User: The target is a putative HTH-type transcriptional regulator from Actinomycetes.

Target sequence: MRSLTAIASALGTSAQALMAAAEANVPLVEPVSVVRHDTVAVDSPGGSVRSLVRGARAMLPSEYTGAPASFHDYFQHDGEEFVYVVSGRIEVDVDGVLHTVAAGESVYYAGGVRHRWRGLDGEQVRLVVVQQNA

Starting nanobody, numbered sequentially: QVQLQESGGGLVQPGGSLRLSCAASGRIFNPLGTSWFRQAPGKEREFVAVAVTKNGKTFYADSVQGRFTVSRDDAKNTVYLQMNSLKPEDTAVYYCAILQQLQPLVEWLYWGQGTQVTVSS

The predicted pose of the binder on its target:
Amino acid sequence: MRSLTAIASALGTSAQALMAAAEANVPLVEPVSVVRHDTVAVDSPGGSVRSLVRGARAMLPSEYTGAPASFHDYFQHDGEEFVYVVSGRIEVDVDGVLHTVAAGESVYYAGGVRHRWRGLDGEQVRLVVVQQNA
Amino acid sequence: QVQLQESGGGLVQPGGSLRLSCAASGRIFNPLGTSWFRQAPGKEREFVAVAVTKNGKTFYADSVQGRFTVSRDDAKNTVYLQMNSLKPEDTAVYYCAILQQLQPLVEWLYWGQGTQVTVSS
Repeated sequence: MRSLTAIASALGTSAQALMAAAEANVPLVEPVSVVRHDTVAVDSPGGSVRSLVRGARAMLPSEYTGAPASFHDYFQHDGEEFVYVVSGRIEVDVDGVLHTVAAGESVYYAGGVRHRWRGLDGEQVRLVVVQQNA
Repeated sequence: QVQLQESGGGLVQPGGSLRLSCAASGRIFNPLGTSWFRQAPGKEREFVAVAVTKNGKTFYADSVQGRFTVSRDDAKNTVYLQMNSLKPEDTAVYYCAILQQLQPLVEWLYWGQGTQVTVSS
């Protein structure tokens, strides 16, 4: 079997992110799940993310710790998305229109709208991001 | 909602060939890659092949290297798996899967419904 790391690198991702995606796709029918601080995060030099639900649900909430200081390529998907800033400040680019979102504030955008965010002023950022599973 | 549907499965004799197709019924923006998996009765689902979107590189499980070819037709938004020199060990339900990056560090794997491939005399 070829190395998962080599395949992930060729795909522009990490083995960690691939394994997290595989776990997230498991269909679960349990009506209640509690996520504690023991869930596995996907890490990078610019920050980390962990899922706040188990399995494939209609809502896909995640917690980000950290954000890159500069914009990268746009993300785009059919599901609508909600971003709440727990701490720090971010700049969100929604299809070319910039919004500054600070702690206690949020931004929403409809599915299909390209978006990206970056951290501001070197502040430690924490976000809760909820994406519709479309 | 995004759904994937495989086609082209069937019954074939050892040494024969089949071409599987995978079509998406919705939009998957900027996928990272498109892959094929298979699951034989009583076994875990296993990786077969992947085509990387960015550069077109392909990777194969050792058991199918040289016999299977994954390709895509961007105009038709369709992915193919050409299976040559089929063996009874290739009997399985074949699934296509498309990997999309949804957010920084967060990826989603869309699965198809599966198509049966049976290789027997």

Advisor: All structures and binding changes here are computational predictions, not experimental observations.

User: What does G33R+V50I+F59L do in the first round?

Advisor: Predicted binding is far weaker than for the parent, the best design so far. The binder's Phe59 in CDR2 rests against target Arg2, Ile7 and Ala10, while its Gly33 and Val50 graze target Leu11. Arginine may crowd this largely nonpolar patch, but the variant cannot be placed reliably.

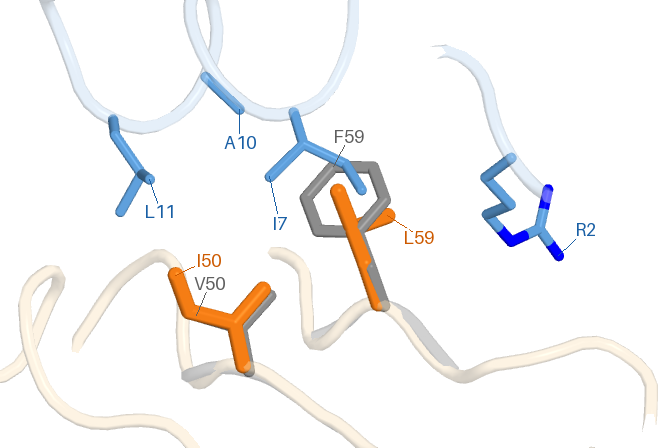
F59L and V50I are overlaid on the parent's pose, with old side chains gray, new ones orange, and target Arg2, Ile7, Ala10 and Leu11 blue. Dashes in these pictures mark polar contacts in a single prediction; the text goes by what most predictions agree on, which may be fewer bonds.

User: And Q101F+V106I?

Advisor: It underperforms badly in silico. In the parent's CDR3, Gln101 meets target Phe75 and Val106 meets target Val49. Both replacements add bulk that may not fit, though no dependable pose shows this.

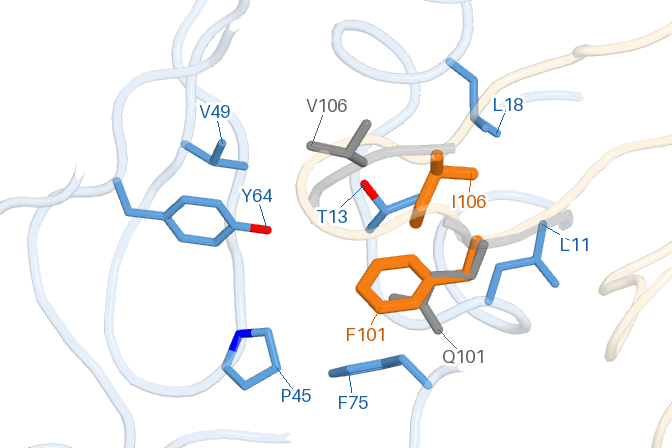
Q101F and V106I are shown with target Val49, Tyr64 and Phe75.

User: What about F59S+L105F?

Advisor: Predicted affinity falls steeply, and the binding geometry is uncertain. Serine removes the binder's ring from target Ile7 and Ala10. Binder Leu105 lies against target Val42, Ser44, Ser48 and Val49, a strand surface that may not accept phenylalanine.

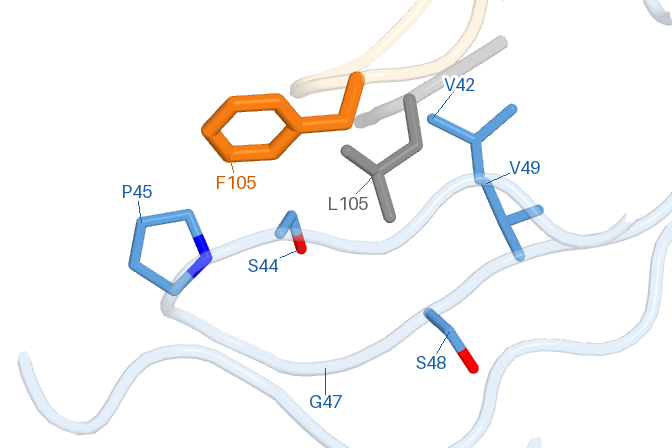
L105F appears beside target Val42, Ser44, Ser48 and Val49.

User: How does L99R+L109M fare?

Advisor: Predicted binding is much weaker, with no trustworthy pose. Binder Leu99 contacts target Leu18, a nonpolar partner probably ill suited to a charge. Binder Leu109 hydrogen-bonds to target Asn25 through its backbone, which methionine could also do, but either mutation may be responsible.

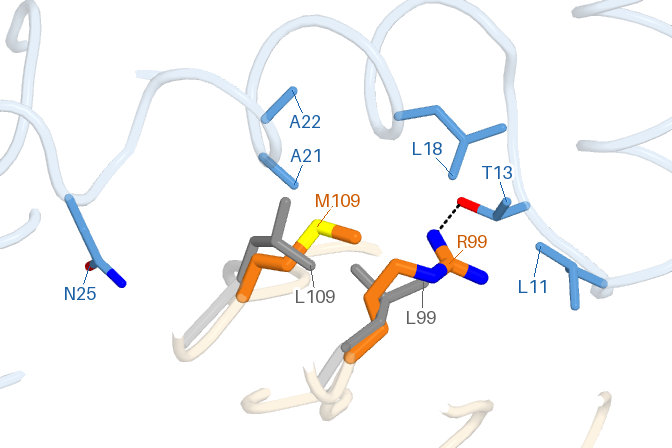
L99R and L109M are drawn with target Leu11, Leu18, Ala21 and Asn25.

User: What happens with F29T+L32F+F59D?

Advisor: Predicted affinity drops sharply. In the parent's CDR1, Phe29 lies along target Gln76, His77 and Asp78, and Leu32 touches target Thr13. The new contacts are unresolved, but losing that ring or putting aspartate near target Ile7 could be costly.

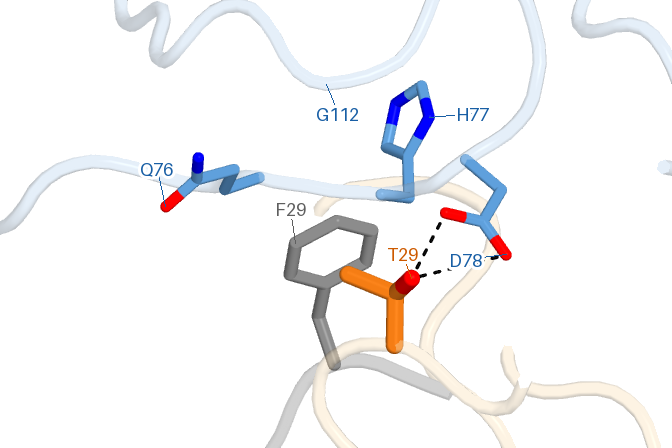
F29T is shown with target Gln76, His77, Asp78 and Gly112.

User: And V52R+E107T?

Advisor: This also underperforms heavily in silico, so the starting design remains the parent. Binder Val52 sits against target Ala10 and Leu11, where arginine may be too large and polar. Threonine may be too short to keep the hydrogen bond from binder Glu107 to target Thr13. No reliable structure supports either idea.

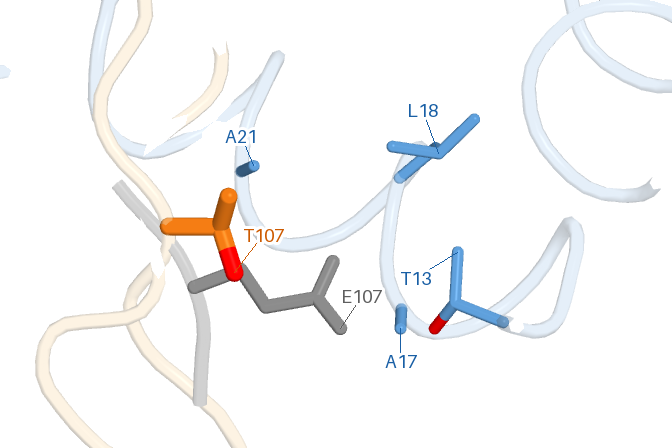
E107T appears with target Thr13, Ala17, Leu18 and Ala21.

User: What does V52P+L109I do?

Advisor: Predicted affinity rises, and this becomes the parent. Binder Ile109 keeps the backbone hydrogen bond to target Asn25 and adds packing against Ala21 and Ala22, small helix residues that plausibly leave room for its branch. Binder Pro52 touches target Ala10 and Leu11 less than valine did, but the binder's Val50 now engages target Ile7 and Leu11, and its Leu99 also reaches Leu11. Contacts with target Met1 and Arg2 disappear. Better nonpolar packing may explain the gain, though neither mutation is isolated.

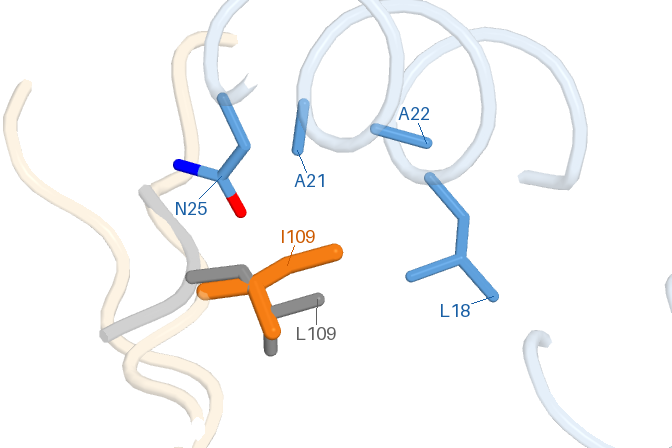
L109I is drawn beside target Leu18, Ala21, Ala22 and Asn25.

User: How about Q101M+P104Y+I109Y?

Advisor: Predicted binding is weaker. The pose shifts, and binder residue 101 leaves target Phe75. Binder Tyr104 reaches target Ser44 and Pro45, but loses proline's contact with Trp117 and its backbone hydrogen bond to Tyr64. Binder Tyr109 trades the two alanines for target Leu60 and Asn133, while binder Phe47 and Val50 release target Ile7.

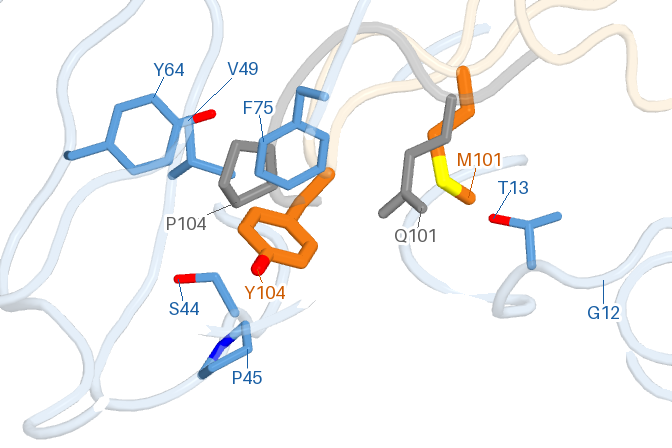
P104Y and Q101M are shown with target Gly12, Ser44, Pro45, Tyr64 and Phe75.

User: And F59V+E107L?

Advisor: It outperforms the parent in silico, and both mutations carry forward. Binder Leu107 gives up glutamate's hydrogen bond to target Thr13 but still packs against Thr13 and Ala17, and adds Leu18. Binder Val59 only brushes target Ala6, which phenylalanine covered in the parent. A hydrophobic partner for target Leu18 may outweigh these losses.

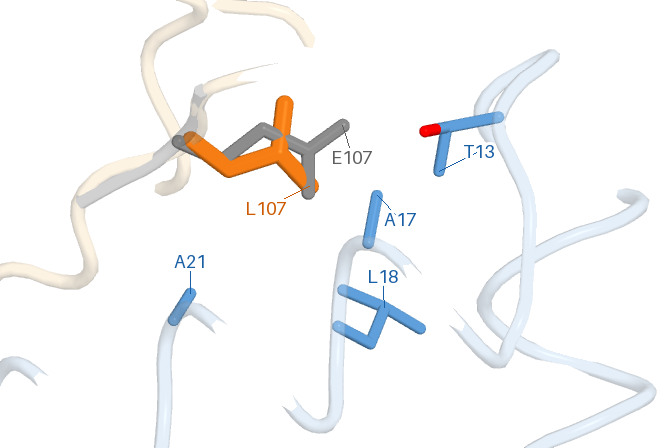
E107L appears beside target Thr13, Ala17, Leu18 and Ala21.

User: What comes of Q101M+P104V?

Advisor: Predicted affinity falls a long way. Binder Met101 retains glutamine's contact with target Phe75. Binder Val104 touches that ring too, but loses proline's packing against target Tyr64 and Trp117 and the backbone hydrogen bond. Poorer filling of this aromatic pocket is a likely cause.

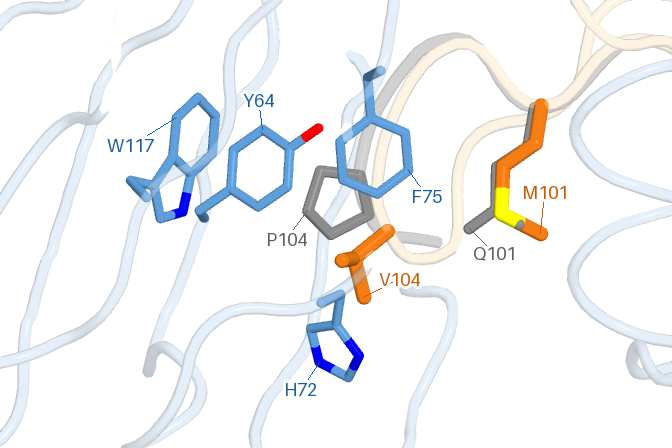
P104V and Q101M are drawn with target Tyr64, His72, Phe75 and Trp117.

User: What about Q103H+P104Y?

Advisor: Predicted binding is essentially unchanged, so the parent stays. Binder His103 exchanges glutamine's hydrogen bond to target Glu81 for packing against Phe75 and Trp117. Binder Tyr104 hydrogen-bonds to target Ser44 and gains His72, but lacks proline's contacts with Tyr64 and Trp117. Gains and losses may cancel.

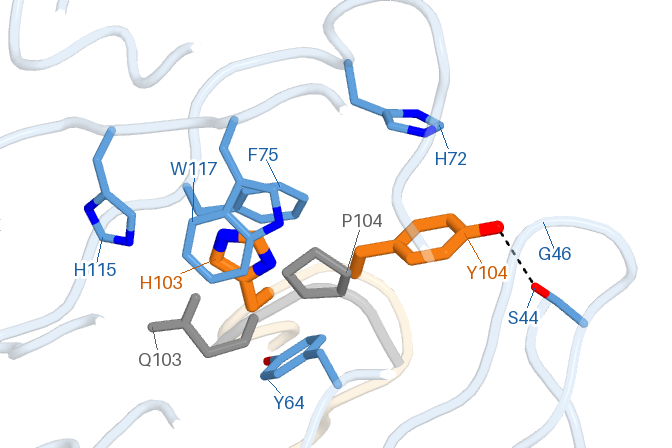
P104Y and Q103H appear with target Ser44, His72, Phe75 and Trp117.

User: How does R27L+L107V do?

Advisor: It underperforms by a wide margin in silico and has no dependable pose. Binder Arg27 only skims target Asp78 in the parent, though its charge may still help. Valine may also be too short to span target Thr13, Ala17 and Leu18 as binder Leu107 does.

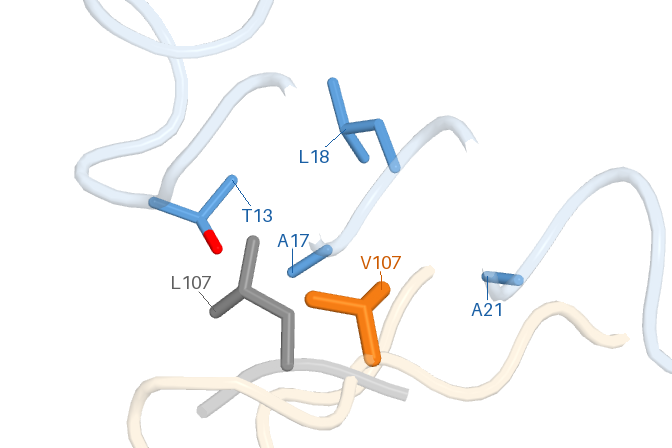
L107V is shown beside target Thr13, Ala17, Leu18 and Ala21.

User: And Q101G+P104H?

Advisor: Predicted binding is far weaker. Binder Gln101 and Pro104 both lean on target Phe75, and their replacements cannot be located with confidence. Adding glycine while removing proline could leave CDR3 too flexible.

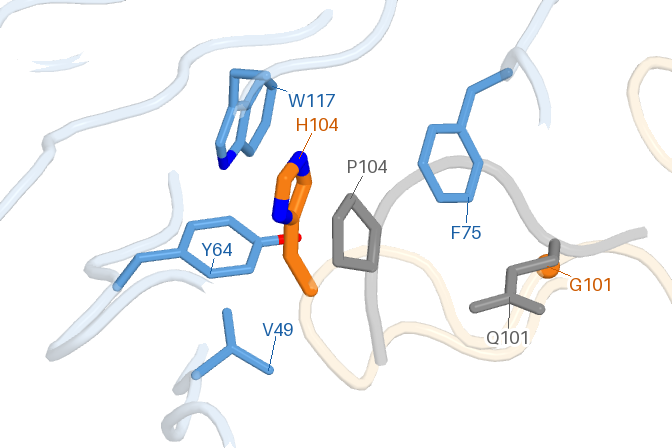
P104H and Q101G are overlaid on the parent's pose with target Val49, Tyr64, Phe75 and Trp117.

User: What does P52Y+V106N do?

Advisor: Predicted affinity falls markedly, leaving the pose in doubt. Tyrosine may be too bulky where binder Pro52 grazes target Ala10 and Leu11. Asparagine puts a polar amide where binder Val106 meets target Val49, probably a poor match.

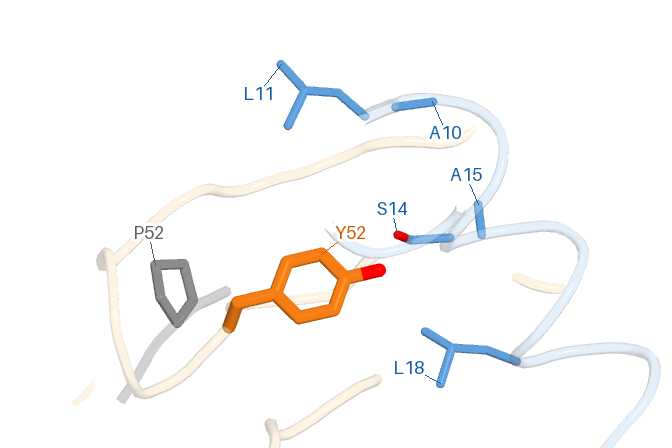
P52Y is drawn with target Ala10, Leu11 and Leu18.

User: How about L99I+L102R+P104Y?

Advisor: Predicted binding is stronger, and all three mutations are kept. Binder Ile99 preserves the contacts with target Leu11 and Leu18. Binder Arg102 stays on target His77, leaves Gln131 and hydrogen-bonds to the backbone of Ala134. Binder Tyr104 retains proline's backbone bond to target Tyr64 and its packing against Tyr64, Phe75 and Trp117, while adding Pro68, His72 and a hydrogen bond to Ser44. Binder Trp108 loses target Asn25 and Ala56.

The earlier rounds with P104Y sacrifice some of proline's contacts, so tyrosine may help only when the surrounding loop lets it keep them. No mutation here earns the credit alone.

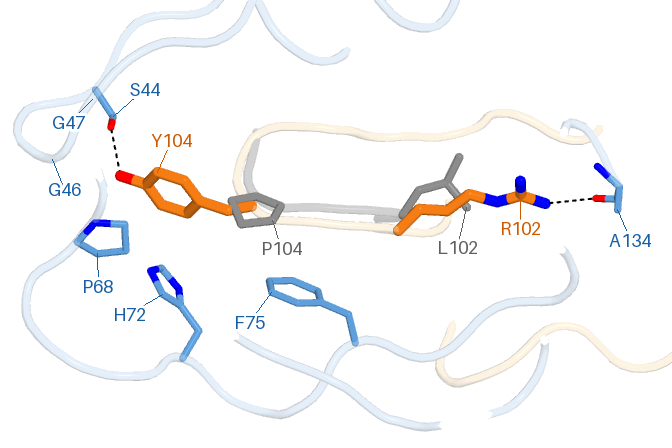
P104Y and L102R appear with target Ser44, Pro68, His72, Phe75 and Ala134.

User: Which design is best overall?

Advisor: The one carrying V52P+F59V+L99I+L102R+P104Y+E107L+L109I, whose predicted binding is far stronger than the starting design's, with a confidently modelled interface.

Its sequence: QVQLQESGGGLVQPGGSLRLSCAASGRIFNPLGTSWFRQAPGKEREFVAVAPTKNGKTVYADSVQGRFTVSRDDAKNTVYLQMNSLKPEDTAVYYCAIIQQRQYLVLWIYWGQGTQVTVSS

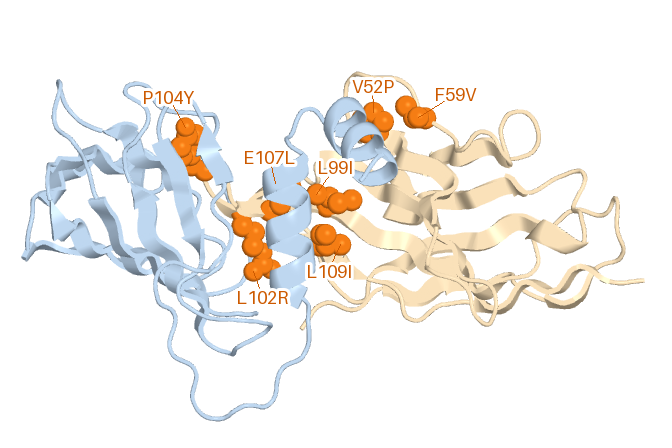
The whole complex shows the target in pale blue and the binder in pale orange, with side chains changed from the start as orange spheres.

User: What does this target want from a binder?

Advisor: The predictions favor an interface led by CDR3. Aliphatic binder residues cover the target's helices: Ile99 on Leu11 and Leu18, Leu107 on Ala17 and Leu18, and Ile109 on Ala21 and Ala22. The binder's Phe37, Phe47 and Val50 add packing around target Ile7, and its Leu105 and Val106 cover target Val49.

The target's aromatic pocket favors proline or a well-seated tyrosine at binder position 104, with the backbone bond to target Tyr64 intact. Polar side chains suit places with hydrogen-bond partners, as with binder Arg102 at target Ala134 and binder Gln103 at target Glu81.

Because the mutations come in groups, the cautions are tentative. The predictions disfavor adding charge near the helices, enlarging binder positions 52, 105 or 106, and shortening the binder's Phe29, Gln101 or Leu107.